# Fitting a minibinder to a charged helical surface on a Bradyrhizobium killer protein

A protein surface that mixes charged and greasy side chains poses an awkward chemical problem. A binder has to cover the hydrocarbon without stranding the neighboring charges, which give up water when a partner arrives. The plasmid maintenance system killer protein from Bradyrhizobium offered such a site, with arginines and aspartates set around alanines and isoleucines.

The target sequence, possibly one domain of the protein: MNTFADERTEDVFHGRHRTDVPESVARRAARQIDILLAAARLEDCRIAGRGRIAKRRNTAPPTFCCNTEGQWWITFQWQLEKAVNIALEDTG

The starting design, a 90-residue minibinder: MMTVGERIVEALERAAREVVEEARRRPDFSSLEDLAEARKRLRLLVYLSLDRLYEAGVSEEEFERAAARLLEIFDAAVDAVEEIQRERRQ

The two are predicted to dock like this:
């Protein structure tokens, strides 16, 4: 199981500069991911989503998402009592 | 009169401010390890607040409002301690 779905998301979490991610988005996403990684149960992930998370339709395994800023979203799956395959996505 | 969720949020605000103030007043707060410890303490405070919300059995609406505030408080406090660390690193 991979913690991050891709190198971009991993770089954002570790504070490494990315030219393809706005700085405000990267900063917010890093903090949301920090919360997701410390969550003990799926319900705790609602903190990262400001009180709510959405479930993406027709995914296997179930994929959850929360908004970072504008068209930027974080997606993740919940397996073995932790968030996995965390991705920062531009849905625009 | 404040709701239970509002009281829990206010308590986190106070505790998070204390973490930031402690970092600011410690002259030796400068390393990435110091920052990691401060972030860990802030995360723990958020989760303690979350446990209080669960224990209080607040409504779904109150939970959503409080959770949004908890993230905002965490974000601002991490910002502050990161800035302190950045100003003091070599």
């Amino acid at each position: 199981m991979n913690t991050f779905a891709d190198e971009r998301t991993e770089d954002v979490f570790h504070g490494r500069h990315r030219t393809d991610v706005p700085e405000s988005v990267a900063r917010r996403a890093a903090r949301q991911i920090d919360i997701l990684l410390a969550a003990a149960r799926l319900e705790d992930c609602r903190i990262a989503g400001r009180g709510r998370i959405a479930k993406r339709r027709n995914t296997a395994p179930p994929t959850f998402c929360c908004n970072t800023e504008g068209q930027w979203w974080i997606t993740f799956q919940w397996q073995l009592e932790k968030a996995v395959n965390i991705a920062l996505e531009d849905t625009g | 009169m404040m709701t239970v969720g509002e009281r829990i949020v206010e308590a986190l605000e106070r505790a998070a401010r204390e973490v930031v103030e402690e970092a600011r007043r410690r002259p030796d707060f400068s390393s990435l390890e110091d920052l990691a410890e401060a972030r860990k303490r802030l995360r723990l405070l958020v989760y303690l607040s979350l446990d209080r919300l669960y224990e209080a059995g607040v409504s779904e609406e109150e939970f959503e409002r409080a959770a949004a505030r908890l993230l905002e408080i965490f974000d601002a406090a991490v910002d502050a301690v990161e800035e302190i660390q950045r100003e003091r690193r070599q």

Nothing here rests on a binding experiment; every structure and every outcome is a prediction.

The starting binder faced the target with its second and third helices. On helix 2, Arg39 and Arg43 paired with the target's Asp34, while Tyr47, Leu50 and Tyr54 lay around the target's Asp44. Helix 3 brought hydrophobic residues to the target's Ile35 and Ala48, and acidic ones to its arginines. Each mutant was built on, and compared with, the best design so far, called the reference.

## Helix 2 and the target's Asp44

The binder mutation Tyr54→Val was predicted to be severely damaging. The tyrosine had rested against the target's Arg41 and Glu43 and hydrogen-bonded to Asp44, and with valine there the binder could not be placed reliably. A short, nonpolar side chain probably lacked both the reach and the hydrogen-bonding group for this charged corner.

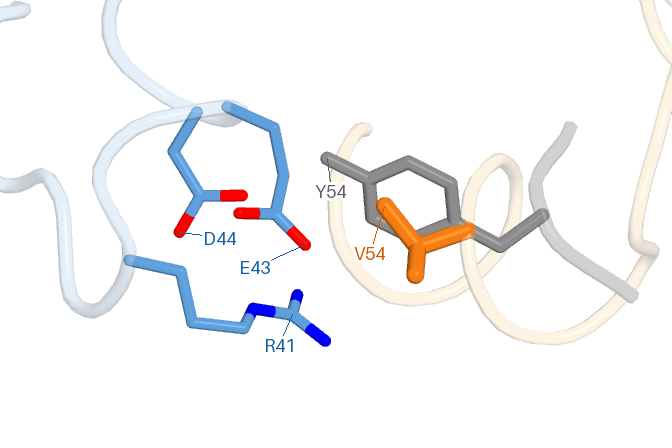
Tyr54→Val beside the target's Arg41, Glu43 and Asp44, with the old side chain in gray, the new one in orange and target residues in blue. Only one of the repeated predictions is pictured each time, with dashes for its possible hydrogen bonds; the description keeps to bonds found in a majority of the models.

Ser49→Ala outperformed the starting design in silico and became the reference. Neither side chain touched the target consistently, and the binder's Glu64 lost its packing against the target's Gly51, so the contacts do not explain the gain. Alanine favors helices more than serine does and may have steadied helix 2.

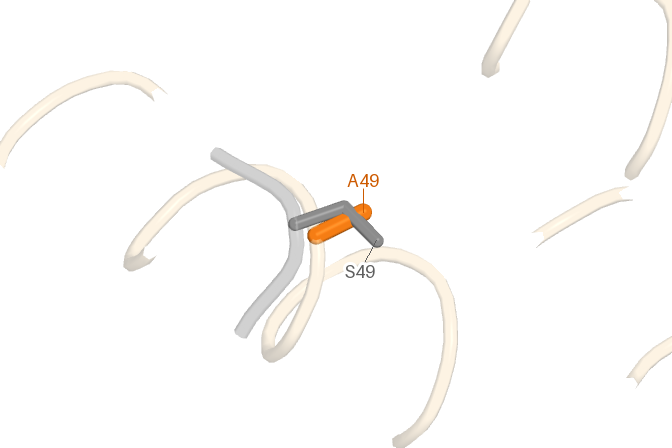
Ser49→Ala, with no target residue near enough to be drawn.

## The arginine edge and the Ile35–Ala38 patch

Glu82→Ser, near the end of helix 3, was expected to hurt badly. The glutamate had formed salt bridges with the target's Arg27 and Arg31, whereas serine made no lasting contact. The binder's Asp51 gained a salt bridge to the target's Arg41, but Glu64 lost one to Arg46. Removing the negative charge beside the arginine pair was the likeliest cause of the decline.

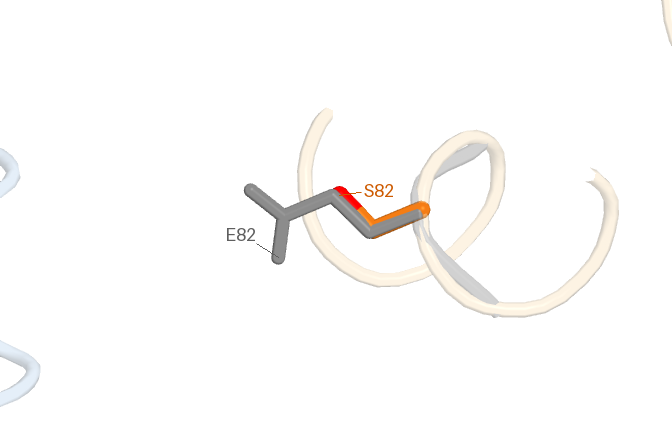
Glu82→Ser, with the old binder laid onto the new pose and no target residue close enough to show.

Back on helix 2, Tyr47→Leu underperformed the reference in silico. The tyrosine had spread across the target's Ile35, Ala38, Ala39 and Asp44 and hydrogen-bonded to the backbone of Ile35 and Ala39. Leucine only grazed Ala38 and Asp44, suggesting that this position needed more length, a polar tip, or both.

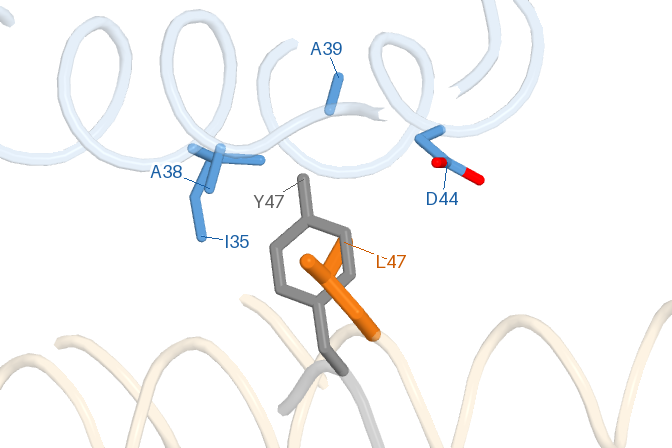
Tyr47→Leu among the target's Ile35, Ala38, Ala39 and Asp44.

The charge reversal Glu82→Arg was predicted to diminish binding sharply. No trustworthy arrangement of the complex emerged. Where glutamate had attracted the target's Arg27 and Arg31, another positive charge would presumably have repelled them.

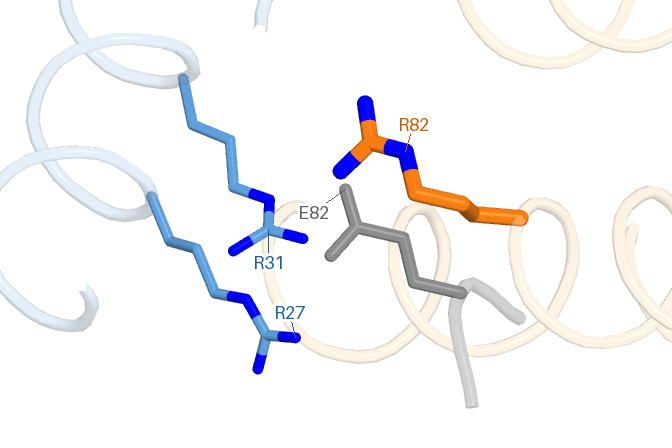
Glu82→Arg near the target's Arg27 and Arg31.

With Val46→Ile, the mutant underperformed by a wide margin in silico. Valine had packed against the target's Ile47, but isoleucine met Ile35 and Ala38 instead. The binder's Tyr47 lost its backbone hydrogen bonds to the target, although Arg39 gained one to Phe13. The extra carbon seems to have changed how helix 2 sat, and the new contacts did not compensate.

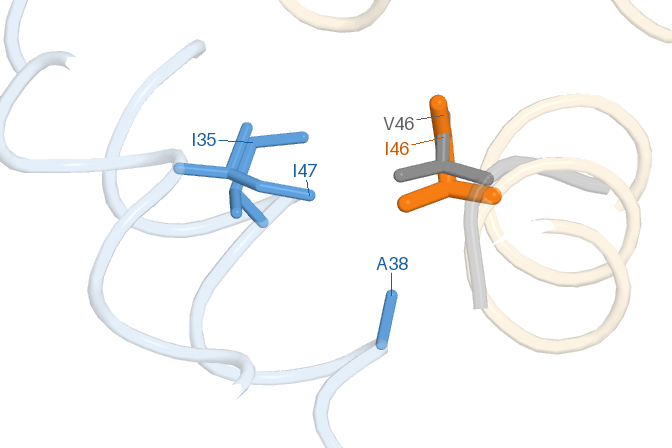
Val46→Ile with the target's Ile35, Ala38 and Ile47, the old binder laid onto the new pose.

Glu82→Leu was predicted to be highly damaging. Leucine found no stable contact in place of the salt bridges to the target's Arg27 and Arg31, and the binder's Glu64 again lost its pairing with Arg46. Small polar, positive and hydrophobic replacements had now all fared poorly, which pointed to the carboxylate as the useful feature.

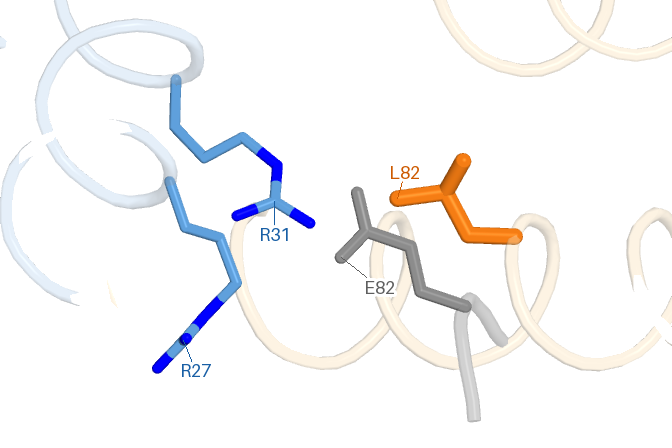
Glu82→Leu alongside the target's Arg27 and Arg31.

One helical turn away, Val78→Thr was expected to hurt considerably. Both side chains packed against the target's Arg31, but in the mutant the binder's Asp75 lost its salt bridge to that arginine. Threonine is shaped like valine, with a hydroxyl in place of a methyl, so it may have made a poorer surface for the arginine's hydrocarbon stem.

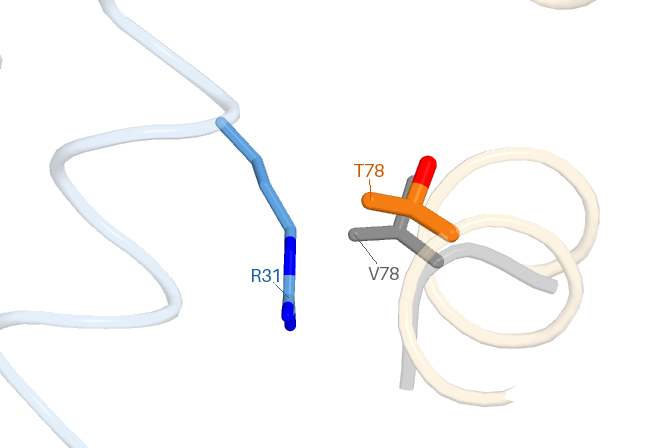
Val78→Thr against the target's Arg31.

A large drop in predicted binding followed Phe74→Val. The phenylalanine ring had lain against the target's Arg31 and Ile35, and the valine mutant could not be positioned with confidence. Valine kept the hydrophobic character but was probably too small to span the same space.

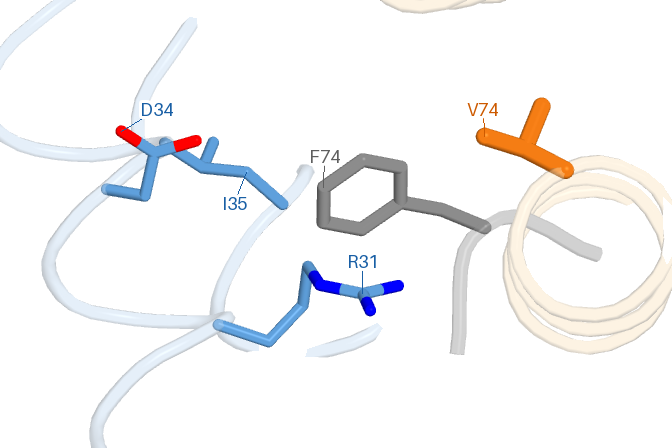
Phe74→Val next to the target's Arg31, Asp34 and Ile35.

Phe74→Gln also underperformed heavily in silico, and its placement on the target was likewise uncertain. Glutamine reaches farther than valine, but it is flexible and polar. Together, the two mutants suggested that the surface by the target's Ile35 suited a broad, flat ring.

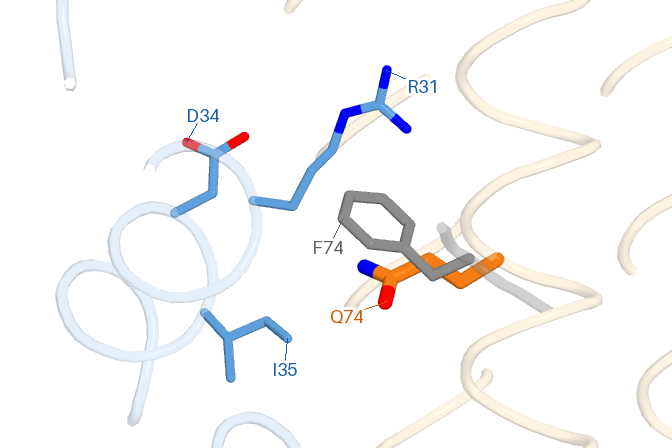
Phe74→Gln facing the target's Arg31, Asp34 and Ile35.

## Helix 2 along the target's Ala38–Arg41 stretch

Tyr54→His was predicted to boost binding substantially, and the mutant became the reference. Histidine kept the packing against the target's Arg41 and the hydrogen bond to Asp44. It also packed on Asp44, while giving up tyrosine's contacts with Glu43 and the Asp44 backbone.

The whole binder shifted as well. Its Arg39 now packed against the target's Phe13 and hydrogen-bonded to that residue's backbone, and its Arg43 reached Leu37. Meanwhile, Val46 left the target's Ile47, and Tyr47 lost its backbone hydrogen bonds. Unlike valine, histidine offers a ring that can hydrogen-bond, and being shorter than tyrosine it may have let the helix settle into a better position.

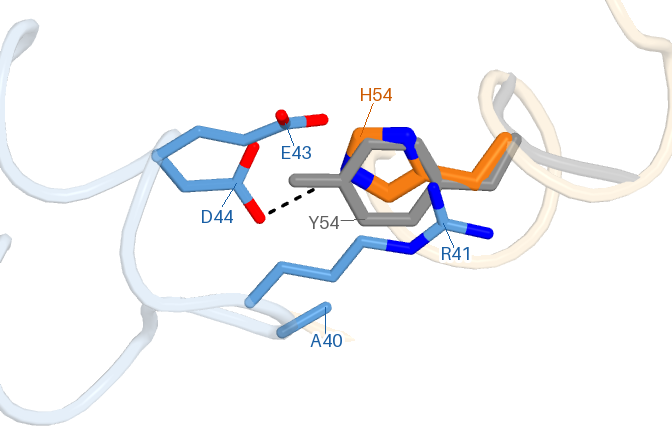
Tyr54→His with the target's Ala40, Arg41, Glu43 and Asp44, the old binder laid onto the new pose.

Tyr47→Arg was predicted to be tolerated, with essentially no change, and the reference stayed as it was. In the shifted pose, tyrosine had only been packing on the target's Ala38, Ala39 and Ala40. Arginine retained Ala38 and Ala40, though the binder's Leu50 lost touch with the target's Ile47. Arginine's length may have supplied the reach that leucine lacked, but leucine had been tried in the earlier pose.

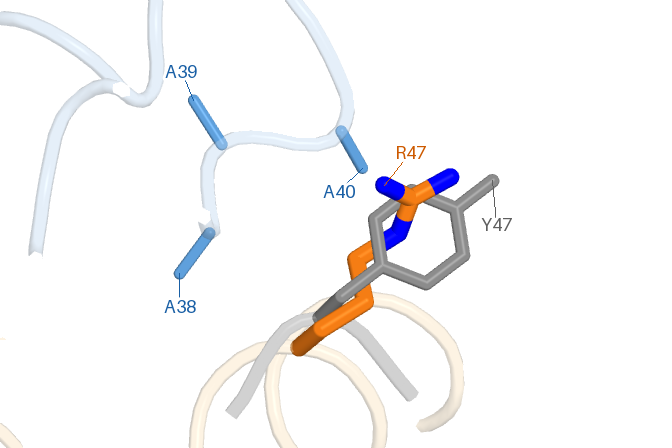
Tyr47→Arg over the target's Ala38, Ala39 and Ala40.

## Across the helical face

The combination of Tyr47→Arg, Ala67→Gly and Phe74→His was predicted to be advantageous, and all three mutations were carried into the new reference. Arg47 again lay on the target's Ala38 and Ala40. Gly67 only brushed the target's Ile47, where alanine had packed, and His74 preserved phenylalanine's contacts with Asp34 and Ile35, consistent with a preference for a ring there.

Elsewhere, the binder's Phe63 gained packing on the target's Asp44 and Glu64 paired with Arg46. His54 lost its packing on Asp44, and Asp75 traded its salt bridge with Arg31 for simple packing. Since Tyr47→Arg alone had made little difference, the gain probably involved one or both of the other mutations, but neither was tested separately.

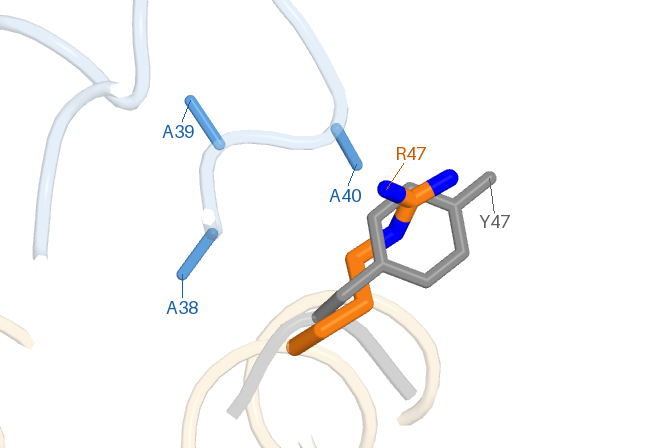
Tyr47→Arg, one of this mutant's three mutations, with the target's Ala38, Ala39 and Ala40.

Arg39→Met, Leu71→Tyr and Glu82→Asp together were expected to hurt. Methionine hardly reached the target's Asp34, forfeiting arginine's salt bridge there and its hold on Phe13. Tyr71 kept leucine's contacts with the target's Ile47 and Arg50 but lost Ile35. Asp82 was negative yet did not engage Arg27 or Arg31, perhaps because it was too short. Gains elsewhere, including a hydrogen bond from the binder's His74 to Asp34, did not make up the difference, and the blame could not be assigned to any one mutation.

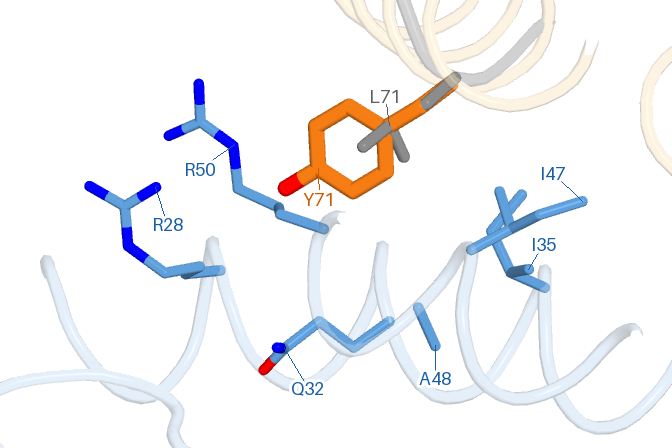
Leu71→Tyr amid the target's Arg28, Gln32, Ile35, Ile47, Ala48 and Arg50.

On helix 1, Leu12→Phe performed about as well as the reference in silico and was not kept. Neither residue made regular contact with the target. The binder's Val46 picked up packing against the target's Ile35, without apparent benefit.

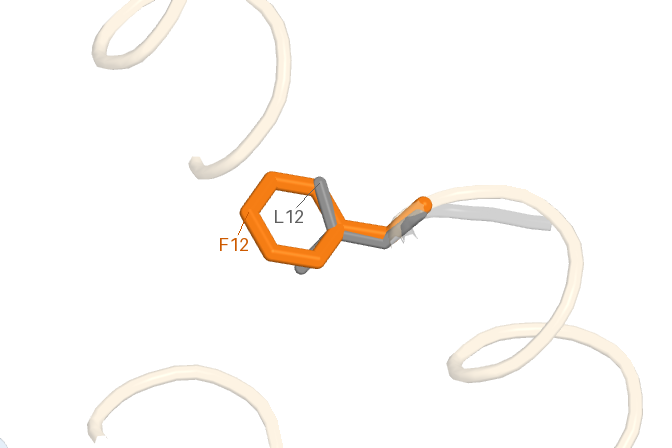
Leu12→Phe, with no target residue within drawing distance.

The mutant carrying Leu50→Lys, His54→Phe and Asp75→Glu was predicted to diminish binding greatly, and it had no dependable pose. In the reference, Leu50 had packed on the target's Asp44, His54 had hydrogen-bonded to Asp44 and leaned on Arg41, and Asp75 had packed on Arg31. Phenylalanine cannot form that hydrogen bond, lysine put a charge at a packing position, and glutamate lengthened the side chain beside Arg31. Any of these could have contributed.

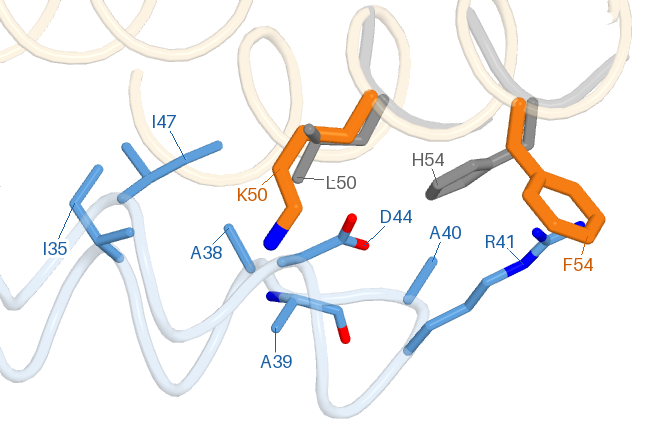
Leu50→Lys and His54→Phe, laid onto the earlier design's pose, with target residues including Arg41, Asp44 and Ile47.

## What this surface asks of a binder

The best design overall carried Tyr47→Arg, Ser49→Ala, Tyr54→His, Ala67→Gly and Phe74→His. It far outperformed the starting design in silico, and its interface was predicted with confidence.

Its sequence: MMTVGERIVEALERAAREVVEEARRRPDFSSLEDLAEARKRLRLLVRLALDRLHEAGVSEEEFERAGARLLEIHDAAVDAVEEIQRERRQ

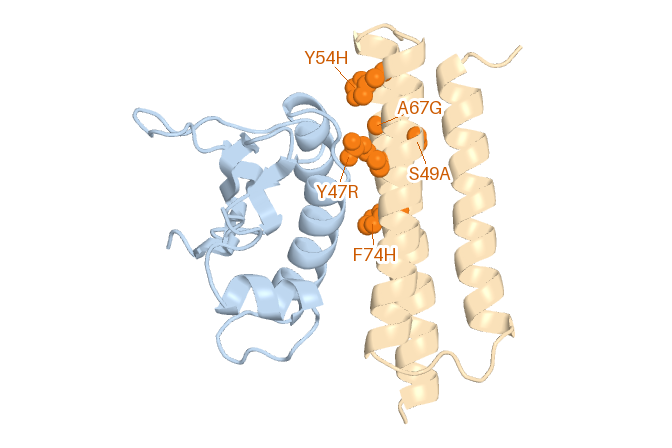
The final complex, with the target in pale blue, the binder in pale orange and the side chains that differ from the start as orange spheres.

On helix 3, the predictions favored negative charge facing the target's arginines. The binder's Glu82 and Asp79 paired with Arg27 and Arg31, and Glu60 and Glu64 with Arg46, with the firmest evidence for glutamate at 82. Between these groups, they favored nonpolar valine at 78 against the target's Arg31 and a flat ring, phenylalanine or histidine, at 74 over Ile35. The binder's Phe63 and Leu71 covered the target's Ile47.

On helix 2, they favored a compact, hydrogen-bonding ring at 54 for the target's Asp44, and a long side chain, tyrosine or arginine, at 47 across the target's alanines. Valine suited position 46 and alanine position 49. The binder's Arg39 and Arg43 answered the target's Asp34, although neither was varied alone.

The changes the predictions argued against were removing or reversing the charge at 82, putting valine at 54, replacing the ring at 74 with valine or glutamine, and shortening 47 to leucine. Even isoleucine at 46 and threonine at 78, both small steps from valine, were expected to weaken binding greatly.